Fitting a nanobody to a mixed surface on a DUF402 protein

A patch of leucines offers a binder something to bury, but when charged side chains lie all around it, the binder has to cover the grease without stranding the charges. That is the problem posed by this site on a DUF402 domain-containing protein from a Chloroflexota bacterium. Every structure and outcome here comes from computation, with no binding measured in the lab.

The target sequence: MSAPTGRLVEVKRKLDGTEQRFDLEPWLVTEELVVGRWLAGPDSAYGLAAGSYSWGVWRPRLPMGVYRLHAPDGELLLYRLDVIEDVEVRMGEVRYRDLLLDARFLPGPSPGDYTLRFEDEDEVEAAAAAGRLSPSQRWRIEWVRGVLAERPSEVRAWADRAIAEAVAAASA

The starting nanobody: EVQLVESGGGVVQPGGSLRLSCVASRITLSSNVIAWYRQTPGNQRDWLATITRGGSTAYADSVKGRFTVSRDNAKNTVYLQMNSLRPEDTALYYCRDLFGDYWGQGTLVTVSS

Computed backbone of the complex, before any changes:
Amino acid sequence: MSAPTGRLVEVKRKLDGTEQRFDLEPWLVTEELVVGRWLAGPDSAYGLAAGSYSWGVWRPRLPMGVYRLHAPDGELLLYRLDVIEDVEVRMGEVRYRDLLLDARFLPGPSPGDYTLRFEDEDEVEAAAAAGRLSPSQRWRIEWVRGVLAERPSEVRAWADRAIAEAVAAASA
Amino acid sequence: EVQLVESGGGVVQPGGSLRLSCVASRITLSSNVIAWYRQTPGNQRDWLATITRGGSTAYADSVKGRFTVSRDNAKNTVYLQMNSLRPEDTALYYCRDLFGDYWGQGTLVTVSS
């Protein structure tokens, strides 16, 4: 499967006003769904083998960005999720605001066995205490936390279907 | 409680070999990725090698061809085989659960004649 042509940049806006940018392969880019793929380089800061890759999935109405990371041979390594808002799809860009909380589904030894871990919960509490999160942002964080705890397999299935759709579209 | 324990460090002459072990015990094994790092005094920990549960590996250029990472999932153990050791390989060696972000306490390797 050859990657589609063109460029896609993921623009993560942080609450402190800074931005992070990531170059992605644009596998499916529409007003309703963006699927991109990140490729690990030979000098990956995460110590990943060259050819490791991560799918990224965004929908404008979805309060989370979902990532699925693989080894070069396709071995699933983890799902990662960020709580986000204000998703914008522009020419060549998917942009959003990061709301601090992220989560990981870490595969266990058995198929379908995952451990859910939340990251940065202390950072969320500190930002809330400092008045840096609006009531709607706090509600969004807690809503996503609840969905991940109560319906984790549905969240992974949504990401898997979006990725499958993108792969199918690229083959057409 | 997550616990990673390194062992196998010691003193070896230049050109020699050592095999380090990293055993995960008293933890839920949710991570697919274990990495080796090393640290000299006053410096940051340097990444050396990574292995996934499925056996995919990556190596830093400084150790390619001399170090081999391997894994025995039945024993919940990851190994680092270090060959052709040099004095500059002297360091404290750590294993890490990369995505769970847990570190062992380290095992010392000294390469000296």
């Amino acid at each position: 499967m050859s990657a589609p042509t063109g460029r896609l940049v993921e623009v993560k806006r942080k609450l402190d006003g800074t931005e992070q940018r990531f170059d992605l392969e644009p596998w499916l880019v529409t007003e309703e769904l963006v699927v991109g793929r990140w490729l690990a380089g030979p000098d990956s800061a995460y110590g990943l083998a060259a050819g490791s890759y991560s799918w990224g999935v965004w929908r404008p109405r979805l309060p989370m960005g979902v990532y699925r990371l693989h080894a070069p041979d396709g071995e699933l390594l983890l799902y990662r999720l960020d709580v986000i808002e204000d998703v914008e799809v522009r020419m060549g860009e998917v942009r959003y605001r990061d709301l601090l909380l992220d989560a990981r589904f870490l595969p266990g030894p058995s198929p379908g066995d995952y451990t859910l871990r939340f990251e940065d919960e202390d950072e969320v509490e500190a930002a809330a205490a400092a008045g840096r999160l609006s009531p709607s942002q706090r509600w969004r964080i807690e809503w996503v936390r609840g969905v991940l705890a109560e319906r984790p397999s549905e969240v992974r299935a949504w990401a898997d279907r979006a990725i499958a759709e993108a792969v199918a579209a690229a083959s057409a | 409680e997550v616990q990673l324990v390194e062992s196998g460090g010691g003193v070896v002459q230049p050109g020699g070999s050592l095999r380090l072990s990293c055993v995960a015990s008293r933890i839920t094994l949710s991570s697919n990725v274990i990495a080796w790092y090393r640290q000299t005094p006053g410096n940051q920990r340097d990444w050396l090698a990574t292995i996934t549960r499925g056996g995919s590996t990556a190596y830093a250029d400084s150790v390619k061809g001399r170090f081999t990472v391997s894994r025995d999932n039945a024993k919940n153990t990851v190994y680092l085989q270090m060959n052709s050791l040099r004095p500059e390989d002297t360091a404290l060696y750590y294993c890490r659960d990369l995505f769970g972000d847990y570190w062992g306490q380290g095992t010392l390797v000294t390469v000296s004649s």

Residues are numbered sequentially along each chain, without an antibody numbering scheme.

At the start, the binder's CDR3 lays F99 against target leucines L69 and L78, while its Y102 hydrogen-bonds to target R117. In CDR2, T50 bonds to the backbone of target G47, T52 and the G54 backbone bond to target E75, and A58 rests on target A49. Framework W47 covers target G47. Each step mutates the current lead, the best design so far, and is compared with it.

Step 1 combines S31T, G54R and G100R, and the design ranks higher. In CDR1, S31 only grazed target P107, whereas threonine settles against target G108 and P109. R54 keeps the backbone bond to target E75 and adds side-chain contact, a natural fit for an acidic loop. R100 reaches target L106 and R117 where glycine made no lasting contact, and binder S56 gains a bond to target D73. Filling empty space probably helps, though the credit is shared. This becomes the current lead.

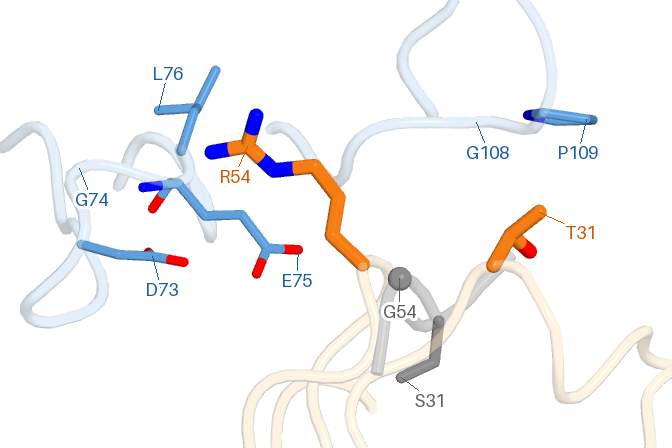
S31T and G54R near target E75, G108 and P109, with the old binder laid onto the new pose, old side chains in gray, new ones in orange and target residues in blue. Dashes in these pictures mark polar contacts in a single prediction; some don't hold up in repeat predictions, and the text doesn't count them.

Step 2 tries V33A, S56E and Y102E, which together rank far lower. The complex cannot be modelled reliably, so only the old contacts offer clues. Binder V33 brushed target L77, and S56 and Y102 bonded to target D73 and R117. A glutamate at 56 could be repelled by D73, but any of the three may be responsible.

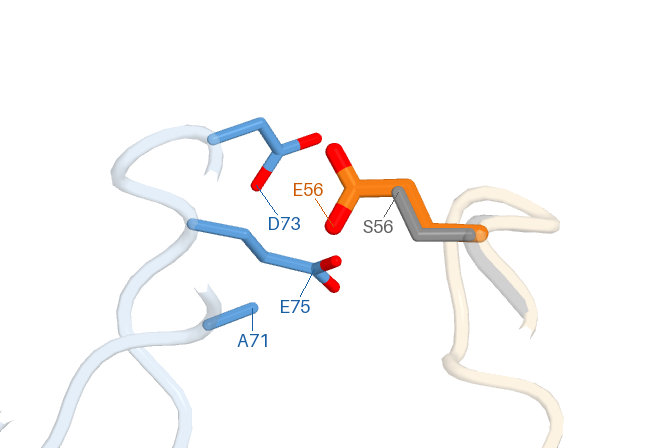
S56E near target A71, D73 and E75, with the variant laid onto the earlier design's pose.

In step 3, R100Y with Y102R is computed to be strongly unfavorable, and the binder's placement is uncertain. The pair replaces both CDR3 residues that met target R117. An arginine at 102 would put positive charge where tyrosine made a hydrogen bond, a possible source of repulsion.

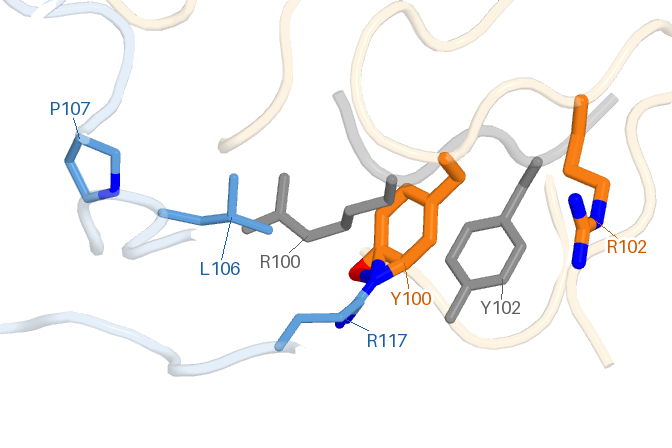
R100Y and Y102R with target L106, P107 and R117.

T52M and L98S come in step 4 and rank much lower. Methionine touches target A49, A71 and L77 but gives up threonine's hydrogen bond to target E75. Binder R53 and S56 also lose their bonds to that acidic loop. In CDR3, leucine skimmed target Y46, G47 and L48, while serine skims only Y46. The added nonpolar contact seems a poor trade for these losses.

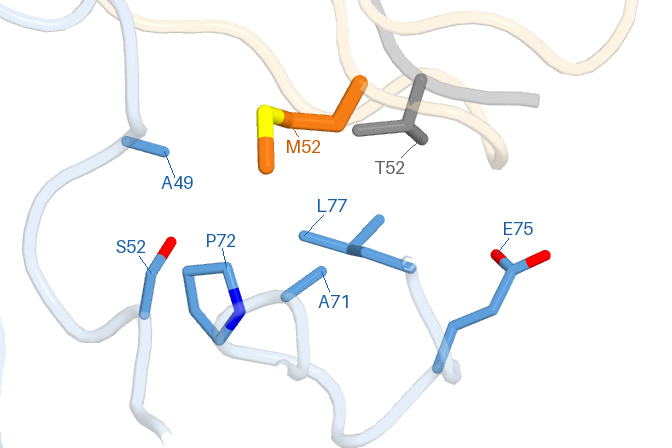
T52M among target A49, A71, E75 and L77.

Step 5 pairs T50V with L98Y, and the ranking falls steeply, with no trustworthy model of the complex. Valine is about threonine's size but lacks the hydroxyl that bonded to the target G47 backbone. Tyrosine adds bulk beside the same loop, so lost bonding and crowding are both plausible.

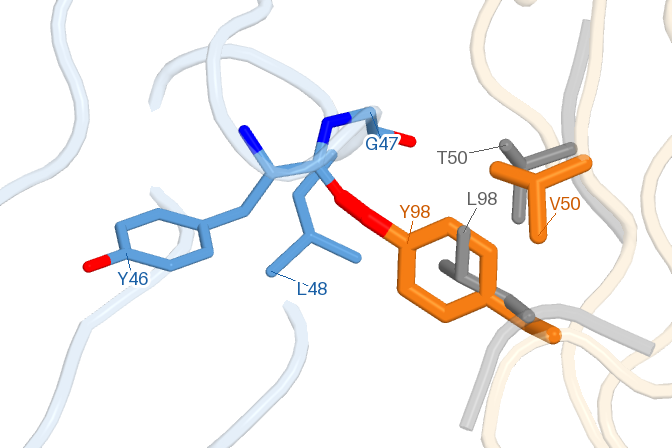
T50V and L98Y beside target Y46, G47 and L48.

Step 6, T52L plus Y102V, ranks far below the current lead and yields no dependable pose. Both mutations remove a hydroxyl, one that bonded to target E75 and one to target R117. Aliphatic replacements can offer those charges nothing similar.

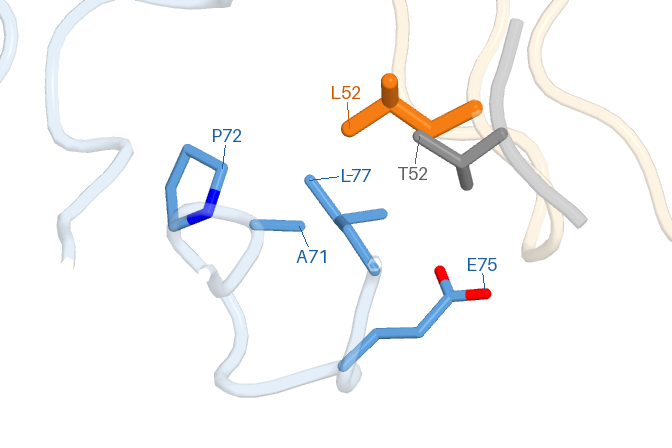
T52L near target A71, P72, E75 and L77.

For step 7 the mutations are T52V and L98N, and the result is computed to be very unfavorable. The binder again has no clear placement. Valine mimics the shape of T52 without its ability to bond to target E75, while asparagine makes position 98 polar. Either could matter.

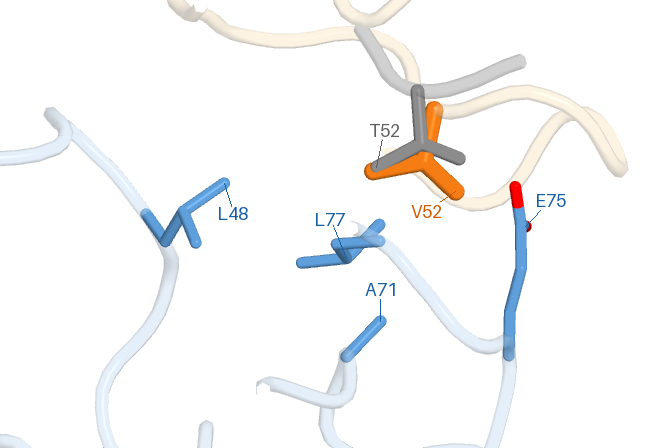
T52V with target L48, A71, E75 and L77.

Step 8 makes T52S and R53S, ranking much lower with the pose unresolved. Serine retains a hydroxyl at 52 but drops the methyl group that may help it sit against target L77. R53 bonded to target E75 through its backbone, which serine could also do, so its side chain may have another role. A hydroxyl at 52 is not enough to hold this pair in place.

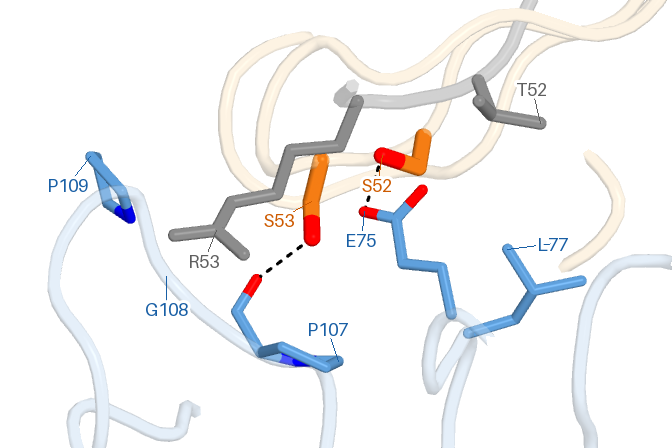
T52S and R53S near target E75, L77 and P107.

Step 9 introduces T31I and N32L in CDR1, and the pair ranks higher. Isoleucine meets target G108 and P109 just as threonine did, and position 32 has no persistent target contact before or after. A more hydrophobic side chain may suit the proline ring, but the contacts do not explain the gain. Both mutations join the current lead.

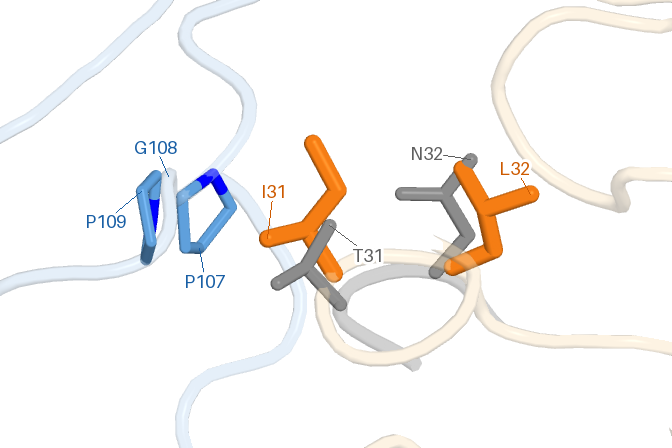
T31I and N32L beside target P107, G108 and P109.

In step 10, S56T and D101E are computed to be favorable. T56 trades serine's hydrogen bond to target D73 for light contact with target A49, P72 and D73. The longer E101 just reaches target E119. Elsewhere, binder R53 gains a bond to the target L77 backbone and L98 closes onto target G47. Against that, R54 loses the salt bridges it had formed with target D73 and E75, F99 leaves target L48, and R100 sits near the like charge of target R117. The benefit may come from a small reseating of the binder. This design is now the current lead.

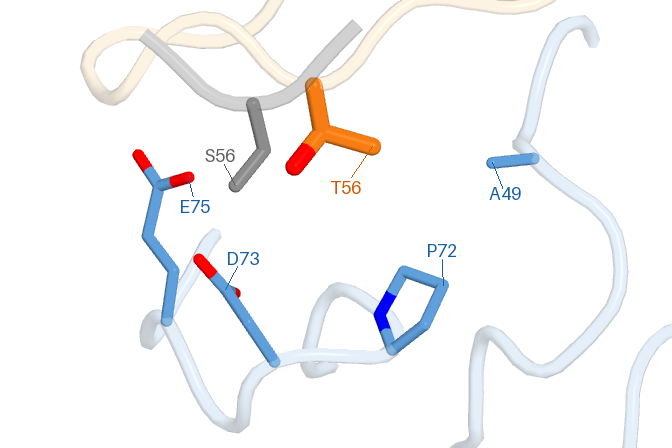
S56T near target A49, P72, D73 and E75.

Step 11 brings I31F, R54I and R100H, and ranks far lower. Phenylalanine keeps target P109 but loses G108. I54 preserves the contacts with target E75 but carries no charge to complement it. H100 still lies against target L106 and swaps the charge conflict with R117 for a hydrogen bond, which looks helpful on paper. Binder T52, however, loses target L77. No single cause stands out.

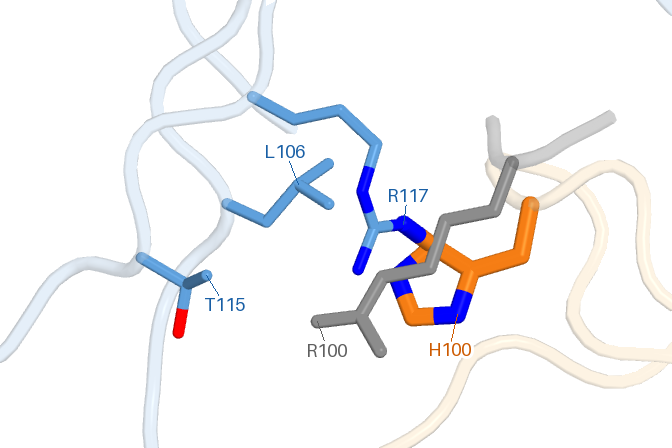
R100H with target L106, T115 and R117.

With I31L and L98A in step 12, the design drops far down the ranking and cannot be placed with confidence. Leucine shifts the branch point of the side chain that met target G108 and P109, and alanine may be too short to reach target G47.

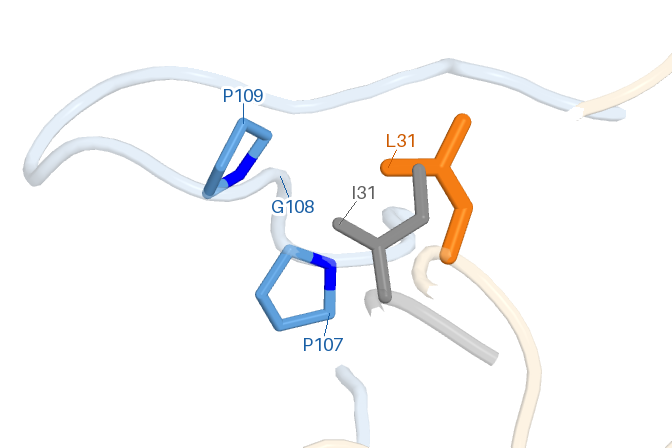
I31L beside target P107, G108 and P109.

Step 13 tests T50Q and T57N, which are computed to be highly unfavorable. Glutamine loses the bond to the target G47 backbone and only brushes G47, L48 and A49, while N57 gives up threonine's faint touch on target A49. Binder L98 leaves G47 too, and R53 loses its bond to target L77. Renewed bonds from binder R54 and T56 to target D73 do not compensate, suggesting that the short hydroxyl at 50 matters more.

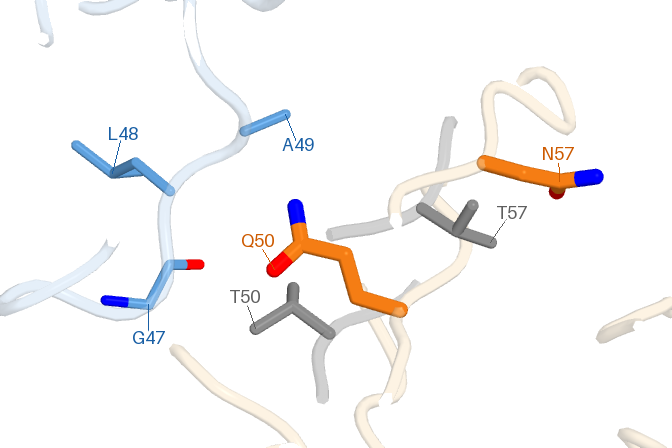
T50Q and T57N along target G47, L48 and A49.

Step 14 combines F99I with E101N and ranks much lower. Phenylalanine spanned target L69, L77 and L78, with a backbone bond to target R104. Isoleucine loses all of this and touches target L106 instead, and binder T52 and R53 also let go of L77. Since E101 only grazed target E119, a contact N101 lacks, the missing ring is the likelier cause.

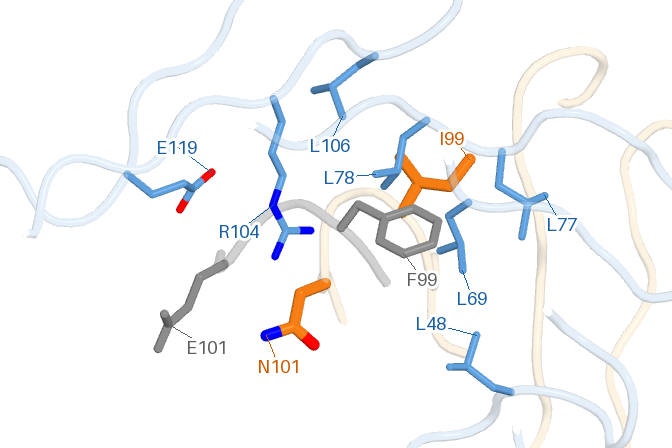
F99I and E101N with target L69, L77, L78, R104, L106 and E119.

In step 15, I31E and A58V rank far lower. Glutamate keeps target P109 but loses G108, and sets a charge against a nonpolar ring. Valine adds target L48 to alanine's contact with A49. That extra contact does not rescue the pair, though its own effect is unknown.

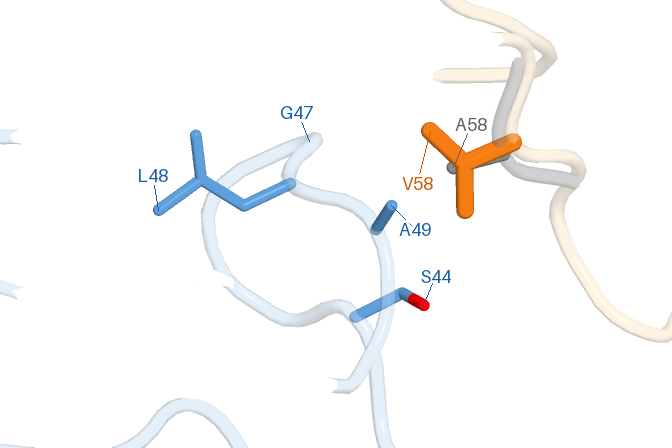
A58V near target S44, G47, L48 and A49.

The best design is the one from step 10, which ranks far above the start and has a confidently predicted interface. It carries S31I, N32L, G54R, S56T, G100R and D101E.

Its sequence: EVQLVESGGGVVQPGGSLRLSCVASRITLSILVIAWYRQTPGNQRDWLATITRRGTTAYADSVKGRFTVSRDNAKNTVYLQMNSLRPEDTALYYCRDLFREYWGQGTLVTVSS

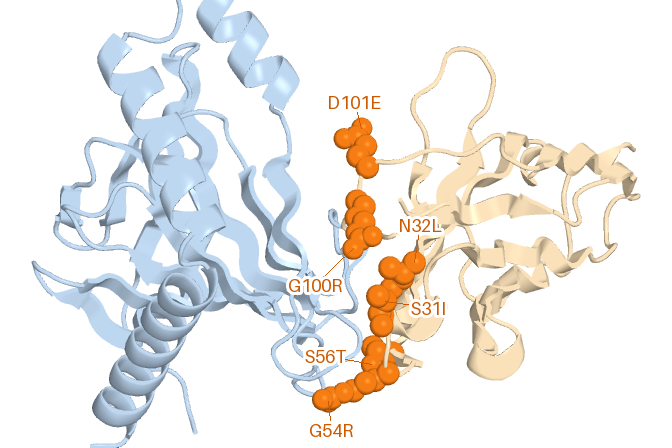
The final complex, with the target in pale blue, the binder in pale orange and side chains that differ from the start as orange spheres.

Every step changes several residues, so the lessons for single positions are inferences. The predictions favor an aromatic ring at binder position 99 over target L69, L77 and L78, and threonines at 50 and 52 to bond to the target's G47 backbone and E75. They favor isoleucine at 31 against target G108 and P109, leucine at 98 by target G47, and arginines at 53 and 54 along the target's acidic loop. A long side chain at 100 covers target L106, with arginine tolerated even beside R117.

The predictions disfavor combinations that strip the hydroxyl from binder 50, 52 or 102, shrink or enlarge L98, remove the ring at 99, or put an acid at 31 or 56. Extra bonds to target D73 do not make up for losing contact with the leucine patch and the G47 loop.